# A minibinder against a Variovorax TNase-like protein

The surface that the binder covered was a mostly helical patch on a TNase-like domain-containing protein from Variovorax. A leucine and a threonine lay at the start of one target helix, followed by a glycine and exposed phenylalanines, with glutamates along the edges.

Target sequence: MLSATLFCLVVAISDGDSLRVRCGEPGAYRQLTVRLHAIDAPELKQPFGRRAKQALSQMAYRKTARLDCKHDEDRYHRRVCRVQVAPNSCSEARCAKTLDAGLAMLTVGMAWWSRAYADEQSLTERGQYEFAEFEAKARRAGLWADRRPVPPWRWRAEHPRPR

Starting design, an 82-residue minibinder: MKLTEKEKKVVKEFMDKLMLNLGGLTDVEYMEKKSPEVRRAFARWYRGYLLDNGAKELADKVKENLSDEDIKEIWAQYLEAQ

In silico complex, binder last:
Amino acid sequence: MLSATLFCLVVAISDGDSLRVRCGEPGAYRQLTVRLHAIDAPELKQPFGRRAKQALSQMAYRKTARLDCKHDEDRYHRRVCRVQVAPNSCSEARCAKTLDAGLAMLTVGMAWWSRAYADEQSLTERGQYEFAEFEAKARRAGLWADRRPVPPWRWRAEHPRPR
Amino acid sequence: MKLTEKEKKVVKEFMDKLMLNLGGLTDVEYMEKKSPEVRRAFARWYRGYLLDNGAKELADKVKENLSDEDIKEIWAQYLEAQ
Repeated sequence: MLSATLFCLVVAISDGDSLRVRCGEPGAYRQLTVRLHAIDAPELKQPFGRRAKQALSQMAYRKTARLDCKHDEDRYHRRVCRVQVAPNSCSEARCAKTLDAGLAMLTVGMAWWSRAYADEQSLTERGQYEFAEFEAKARRAGLWADRRPVPPWRWRAEHPRPR
Repeated sequence: MKLTEKEKKVVKEFMDKLMLNLGGLTDVEYMEKKSPEVRRAFARWYRGYLLDNGAKELADKVKENLSDEDIKEIWAQYLEAQ
């Protein structure tokens, strides 16, 4: 479960499950890198990696986001958070932040549900994320149009980063 | 079919969230076309939501493998909860 709430401006999209946000007030802004809770998107060099980045950008870039984060920043100023933004159909400043970006990435077939988070998700969240992934597979949405998509954790094991 | 008032609130809330997530694509015909795996995922989500919101008696009745009739019953309960 996530335990801290922040409201921050999304200032950059790094890939399909990571973005940078600016938090605070004028004169005291700070940035942090946010990894989306409970999903794993294709790496940028992996098939669908650019499309996953584009999908996240189209839903979240330059929006104020509600972040619900479980842990403090790591040594690289990164946090794992649920990210909620106003949907594109609502353009007013007062729009409710009803779009869960991680869930939306599953729904459009641009990310995998990361079962490593199952113990940190409520029964409701586990079911919701599981359903979104299976339903996207059934529609052959996004990366599921590939008959044999390689999950990002396997891609990383097969394409280790240089030192 | 005889839901308590508490169960009606929980069922309505769940189905409203489902429709929000799927952009209004959710109806009985949509779910009837889904594979057993998708139906099992739905069942886990629904059951989990019911448990998380204090509707244990209803949750205990949610089968892991939903037939077409089970799906129709869930939608009928939603309509009655409106």

All structures and binding outcomes described here were computed, and none was measured in the laboratory.

In the starting design, binder residues Leu18 and Leu22 of helix 1, Met31 of helix 2, and Val38, Ala41, Phe42 and Trp45 of helix 3 surrounded target Phe131. Binder Lys34 and Arg44 formed salt bridges with target Glu135 and Glu130, respectively, and binder Asp52 hydrogen-bonded to target Thr124. Each variant carried replacements in the binder and was compared with the working design, the best one up to that point.

## The contacts around target Phe131

Variant 1 combined Leu22Met with Val38Ala and came out behind in the prediction. Leu22 had rested against target Phe131 and Glu135, and Val38 against Phe131 and Phe134. The variant had no reliable placement on the target. Alanine may have left a gap beside the rings, though the flexible methionine could also have contributed.

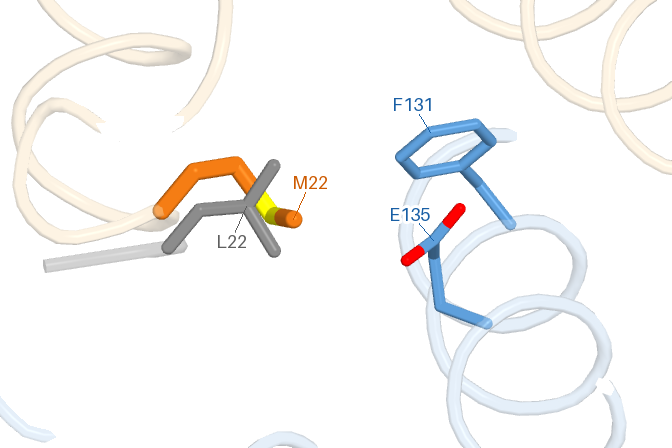
Leu22Met beside target Phe131 and Glu135, with the old side chain in gray, the new one in orange and target residues in blue. These views use one predicted model apiece and draw its polar contacts as dashes; the text follows the consensus of the predictions, so the two can differ.

Variant 2, Ala41Ile, gave a predicted loss. The alanine methyl had sat against target Glu130, Phe131 and Phe134. With isoleucine the binding mode became uncertain, probably because a branched side chain needed more room than this spot offered.

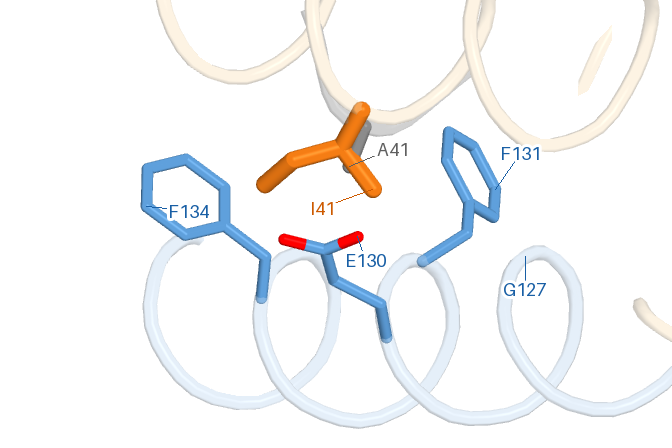
Ala41Ile with target Gly127, Glu130, Phe131 and Phe134.

Variant 3 paired Leu18Phe with Trp45Gly and underperformed in silico. Leu18 had touched target Phe131, while Trp45 had covered Thr124, Gly127, Gln128 and Phe131. No dependable complex emerged. Glycine removed that cover and tends to loosen helices, but its effect could not be separated from that of the added bulk at position 18.

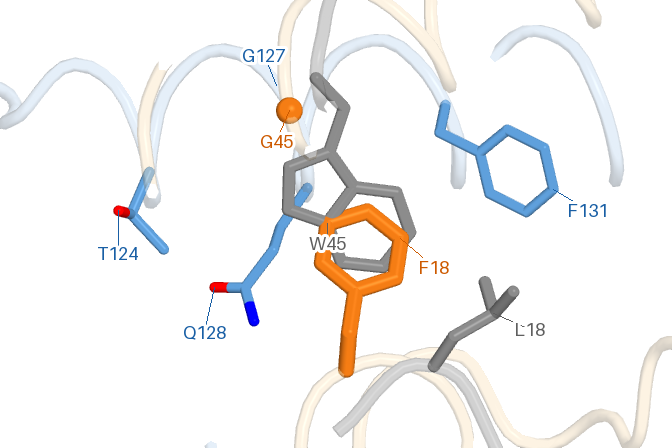
Trp45Gly and Leu18Phe with target Thr124, Gly127, Gln128 and Phe131.

In variant 4, Trp45Phe, predicted affinity rose sharply. Phenylalanine kept the contacts with target Gly127, Gln128 and Phe131 and gave up the one with Thr124. A glycine leaves a shallow hollow on a helix surface, and the smaller ring plausibly fitted over Gly127 better than the indole had. This variant became the working design.

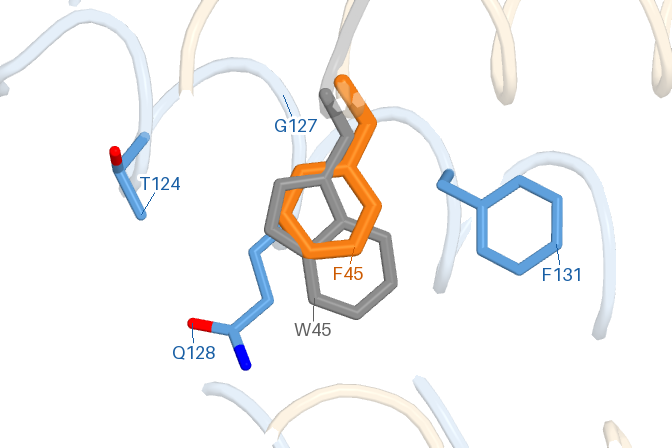
Trp45Phe with target Thr124, Gly127, Gln128 and Phe131.

## Binder helix 3 and the start of the target helix

Variant 5, with Lys34Tyr and Asp52Met, produced a large predicted loss. Lys34, in a binder loop, had paired with target Glu135. Asp52 had touched target Leu123 and hydrogen-bonded to the backbone of Leu123 and Thr124 and to the Thr124 side chain. The variant could not be placed with confidence, and the removal of either charged group might explain that.

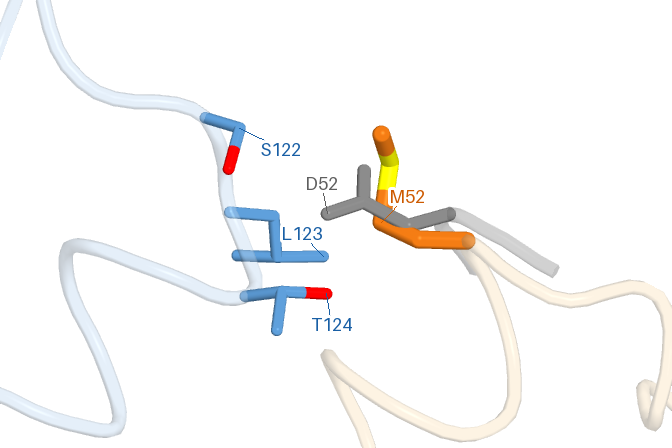
Asp52Met with target Ser122, Leu123 and Thr124.

Variant 6 carried Phe45Lys and Asp52Glu and fell far behind in the prediction. No trustworthy arrangement replaced the ring's contacts around target Gly127 or the aspartate's bonds to Leu123 and Thr124. Glutamate preserved a carboxylate, whereas lysine brought a charge into an aromatic ring's place, making lysine the likelier cause, although it was not tested alone.

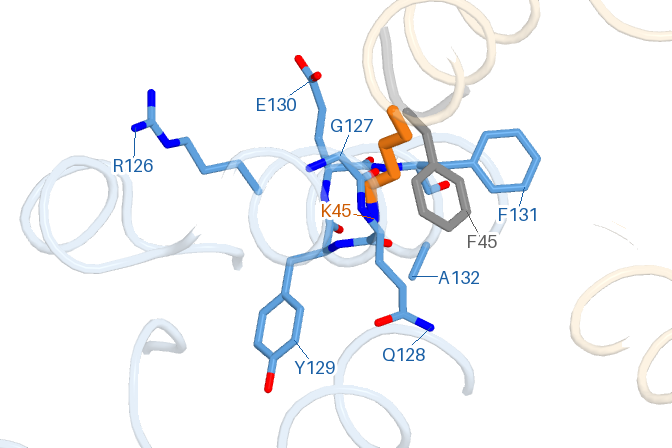
Phe45Lys, laid onto the earlier design's pose, with target residues Arg126 through Ala132.

With Gly48Ile, variant 7, predicted affinity fell steeply. Gly48 in helix 3 had only grazed target Leu123 and Thr124, and the isoleucine version had no well-defined bound position. The helices probably passed too close here to admit a bulky side chain.

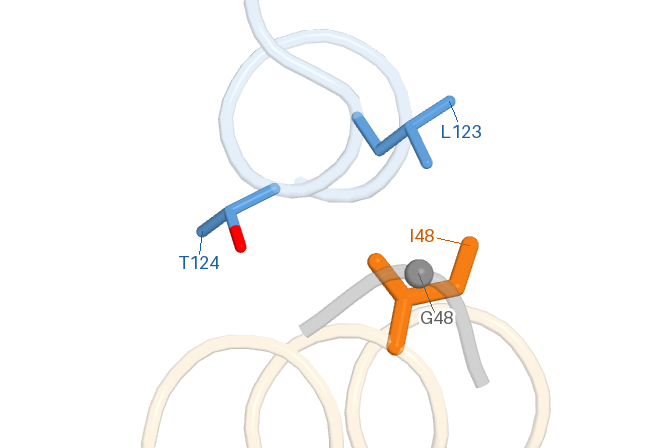
Gly48Ile with target Leu123 and Thr124.

## Binder helix 1 and the neighbouring rings

Variant 8 joined Leu22Val to Phe45Tyr and showed a predicted loss. In the working design, Leu22 lay against target Phe131 and Ala132. Valine instead met target Leu99, Ala104 and Thr107, with a backbone hydrogen bond to Thr107. Tyrosine kept the same partners as Phe45. Either the shift away from Phe131 or the cost of accommodating a hydroxyl could have been responsible.

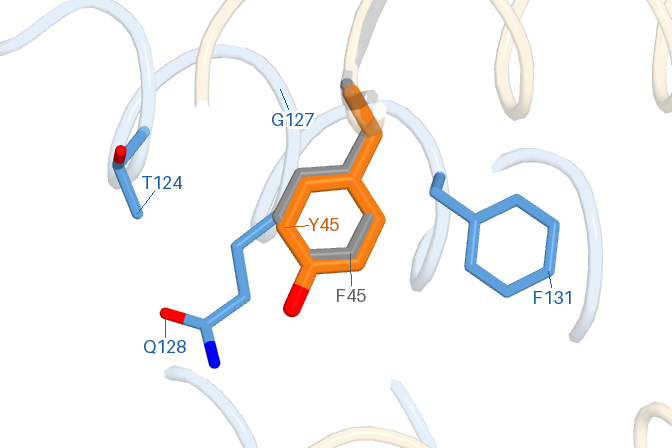
Phe45Tyr with target Thr124, Gly127, Gln128 and Phe131.

Variant 9, Asn21Ser with Phe42Met, underperformed the working design in silico. Asn21 had lightly brushed target Thr98, Leu103, Thr107 and Gln128. Serine made a backbone hydrogen bond to Thr107, hydrogen-bonded to Gln128 and touched Phe131. Methionine retained the contact of Phe42 with target Phe131, and binder Leu22 and Lys34 gained packing against target Glu135. These added contacts did not explain the loss.

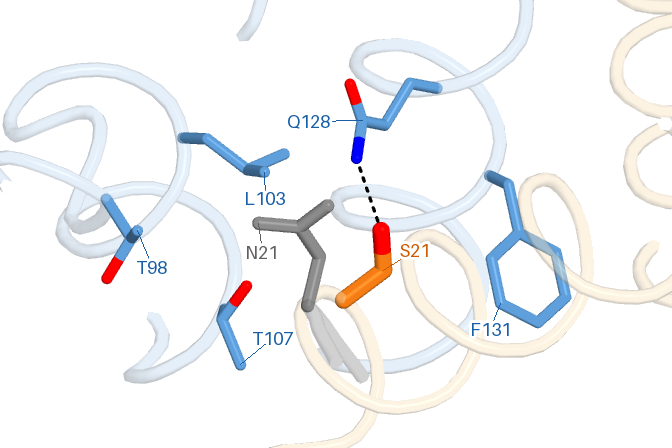
Asn21Ser with target Thr98, Leu103, Thr107, Gln128 and Phe131.

## Along the face of binder helix 3

Variant 10 made the single replacement Asp52Ile, and the predicted loss was large. Isoleucine's side chain could not reproduce the hydrogen bonds to target Leu123 and Thr124, and no convincing complex was modelled. Backbone NH groups at the start of a helix lack partners within it, so the aspartate had probably served as a cap for them.

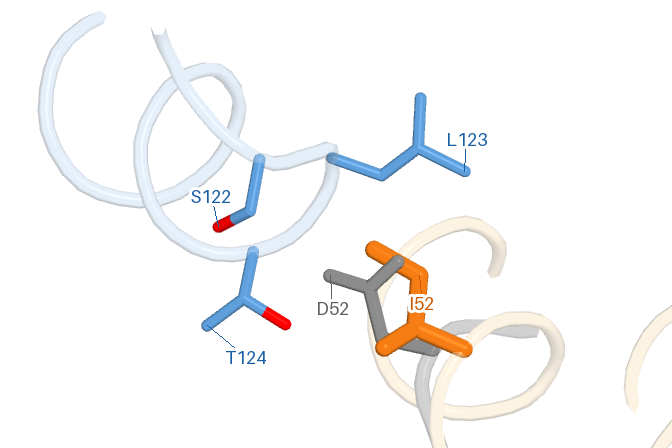
Asp52Ile, laid onto the earlier design's pose, with target Ser122, Leu123 and Thr124.

Variant 11, Phe45Val, came out far behind in the prediction. The ring had spanned target Gly127, Gln128 and Phe131, and without it the binder's placement was unresolved. Valine was presumably too short to cover that surface, and it is also less suited to a helix.

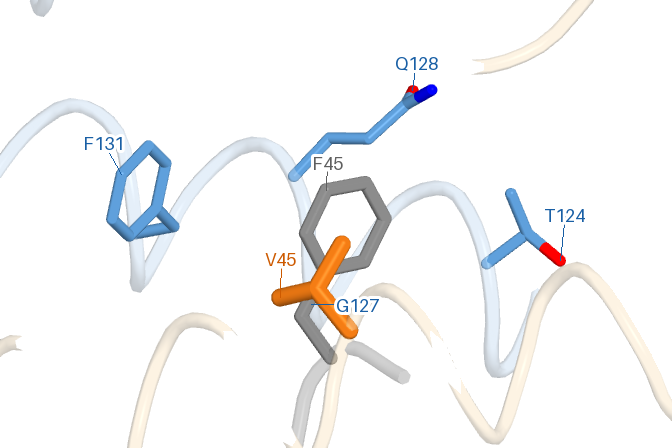
Phe45Val with target Thr124, Gly127, Gln128 and Phe131.

Variant 12 combined Phe45Trp with Tyr49Phe, and predicted affinity dropped heavily. Tryptophan kept the contacts of Phe45 and again reached target Thr124, while position 49 touched Thr124 with or without its hydroxyl. Undoing the replacement from variant 4 could have accounted for the result, leaving the effect of Tyr49Phe unknown.

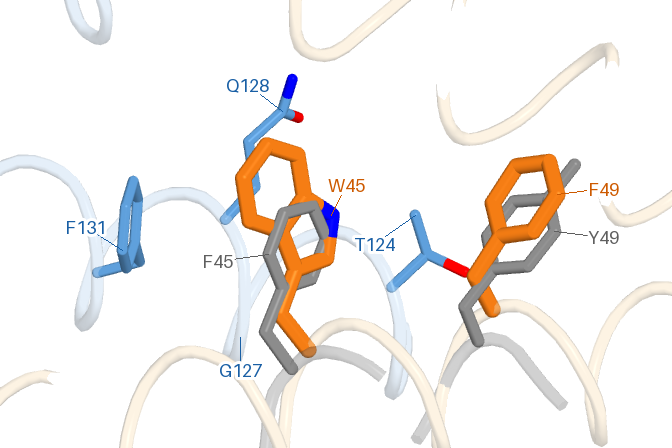
Phe45Trp and Tyr49Phe with target Thr124, Gly127, Gln128 and Phe131.

Ala41Gly, in variant 13, brought a large predicted loss. Alanine had nestled against target Phe131 and Phe134, whereas glycine only skimmed Gly127 and Phe131. Losing the methyl likely cost both packing and helix stability. Together with variant 2, this suggested a space sized for alanine.

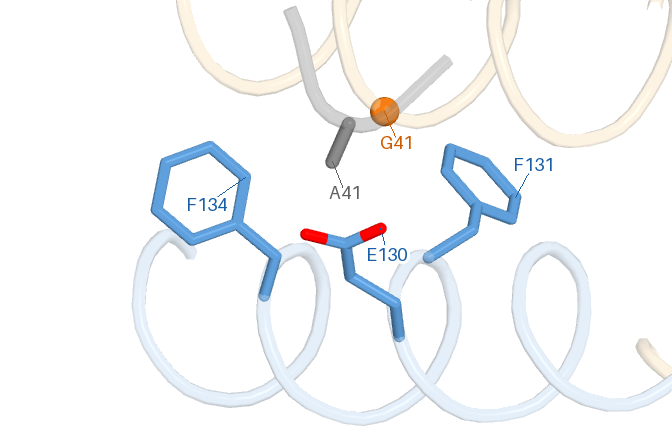
Ala41Gly with target Glu130, Phe131 and Phe134.

## The binder loops and the rim of the interface

Variant 14, Leu25Val with Tyr49Arg, underperformed by a wide margin in silico. Leu25 had reached target Phe131 from a loop, and Tyr49 had leaned on target Thr124. The variant lacked a credible bound arrangement. Shortening the first side chain or putting a charge on the second could each have disturbed the packing.

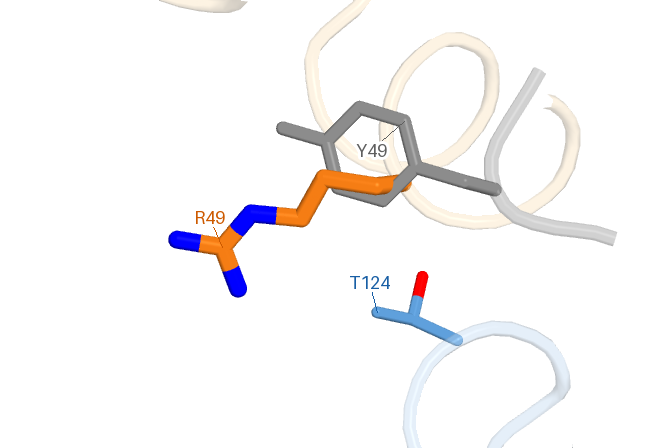
Tyr49Arg with target Thr124.

Variant 15, Ser35Pro with Asp52Glu, came out ahead in the prediction. Ser35 had made no consistent target contact, but proline in this loop met target Ala138. Glutamate preserved the aspartate's contacts with target Leu123 and Thr124, hydrogen bonds included, and binder Val38 gained contact with target Glu135. New packing, a stiffer loop or the longer acid might have helped. Both replacements entered the working design.

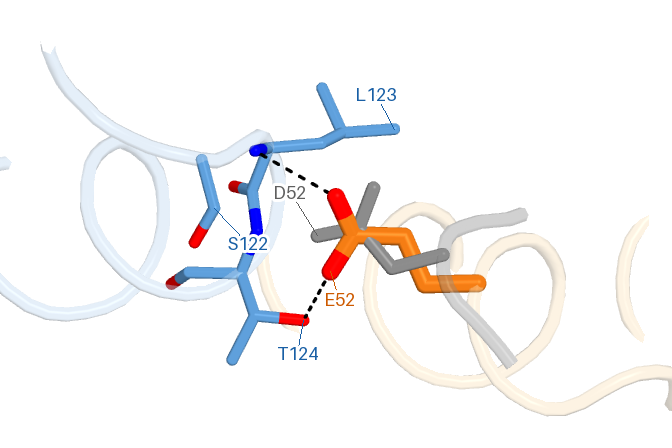
Asp52Glu with target Ser122, Leu123 and Thr124.

## Around target Gln128

Variant 16 introduced Asn21Gln and Glu32Ile and yielded a predicted gain. Asn21 had no persistent contact in the working design, whereas the longer glutamine touched target Leu103 and hydrogen-bonded to Gln128. Position 32, in helix 2, had no lasting target contact before or after. Binder Leu18 gained contact with target Phe131 as binder Met19 lost it. Glutamine's reach offered the more visible explanation, but an indirect effect of isoleucine remained possible. Both were carried forward.

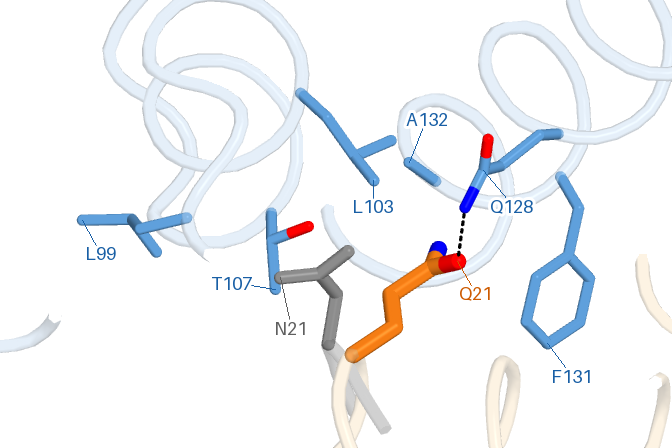
Asn21Gln with target Leu99, Leu103, Thr107, Gln128, Phe131 and Ala132.

Variant 17 paired Phe45Gln with Glu52Pro, and predicted affinity fell a long way. Glutamine still met target Gly127, Gln128 and Phe131, though without an aromatic face. Glu52 had lain against target Ser122, Leu123 and Thr124, hydrogen-bonding to the latter two, while proline scarcely reached Thr124. Binder Gln21 also lost its bond to target Gln128. New packing of binder Arg44 against target Glu130 and a backbone hydrogen bond from binder Gly48 to target Thr124 evidently did not compensate.

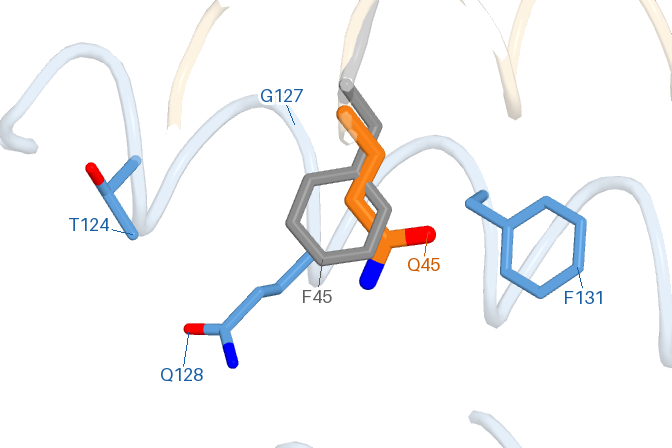
Phe45Gln with target Thr124, Gly127, Gln128 and Phe131.

## The interface as a whole

The best design was variant 16, which differed from the start by Asn21Gln, Glu32Ile, Ser35Pro, Trp45Phe and Asp52Glu. It far outperformed the starting design in silico, and its interface was predicted with confidence.

Final sequence: MKLTEKEKKVVKEFMDKLMLQLGGLTDVEYMIKKPPEVRRAFARFYRGYLLENGAKELADKVKENLSDEDIKEIWAQYLEAQ

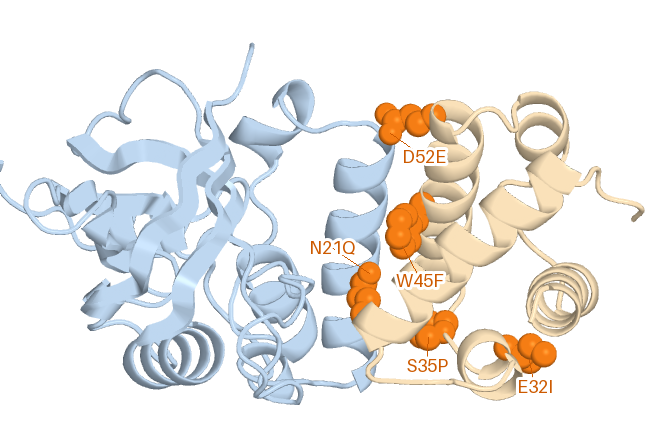
The whole final complex, with the target in pale blue, the binder in pale orange and the side chains that differ from the start as orange spheres.

The predictions favored a closely fitted nonpolar surface around target Phe131 and Phe134, supplied by binder Leu18, Met31, Val38, Ala41, Phe42 and Phe45. Single replacements gave the clearest guidance: phenylalanine at 45 over target Gly127, alanine at 41, and glycine rather than a bulky residue at 48. At binder position 52, the favored designs had aspartate or glutamate to hydrogen-bond with target Leu123 and Thr124.

At the rim, the best design kept binder Tyr30 and Lys34 opposite target Glu135, Arg44 opposite target Glu130, and Tyr49 and Leu51 against the start of the target helix. Binder Gln21 and Pro35 extended the interface, though each was favored only as part of a pair. The predictions argued against enlarging or removing the methyl at 41, crowding position 48, making 52 nonpolar, or exchanging Phe45 for a larger, smaller or, on the evidence of paired replacements, more polar side chain.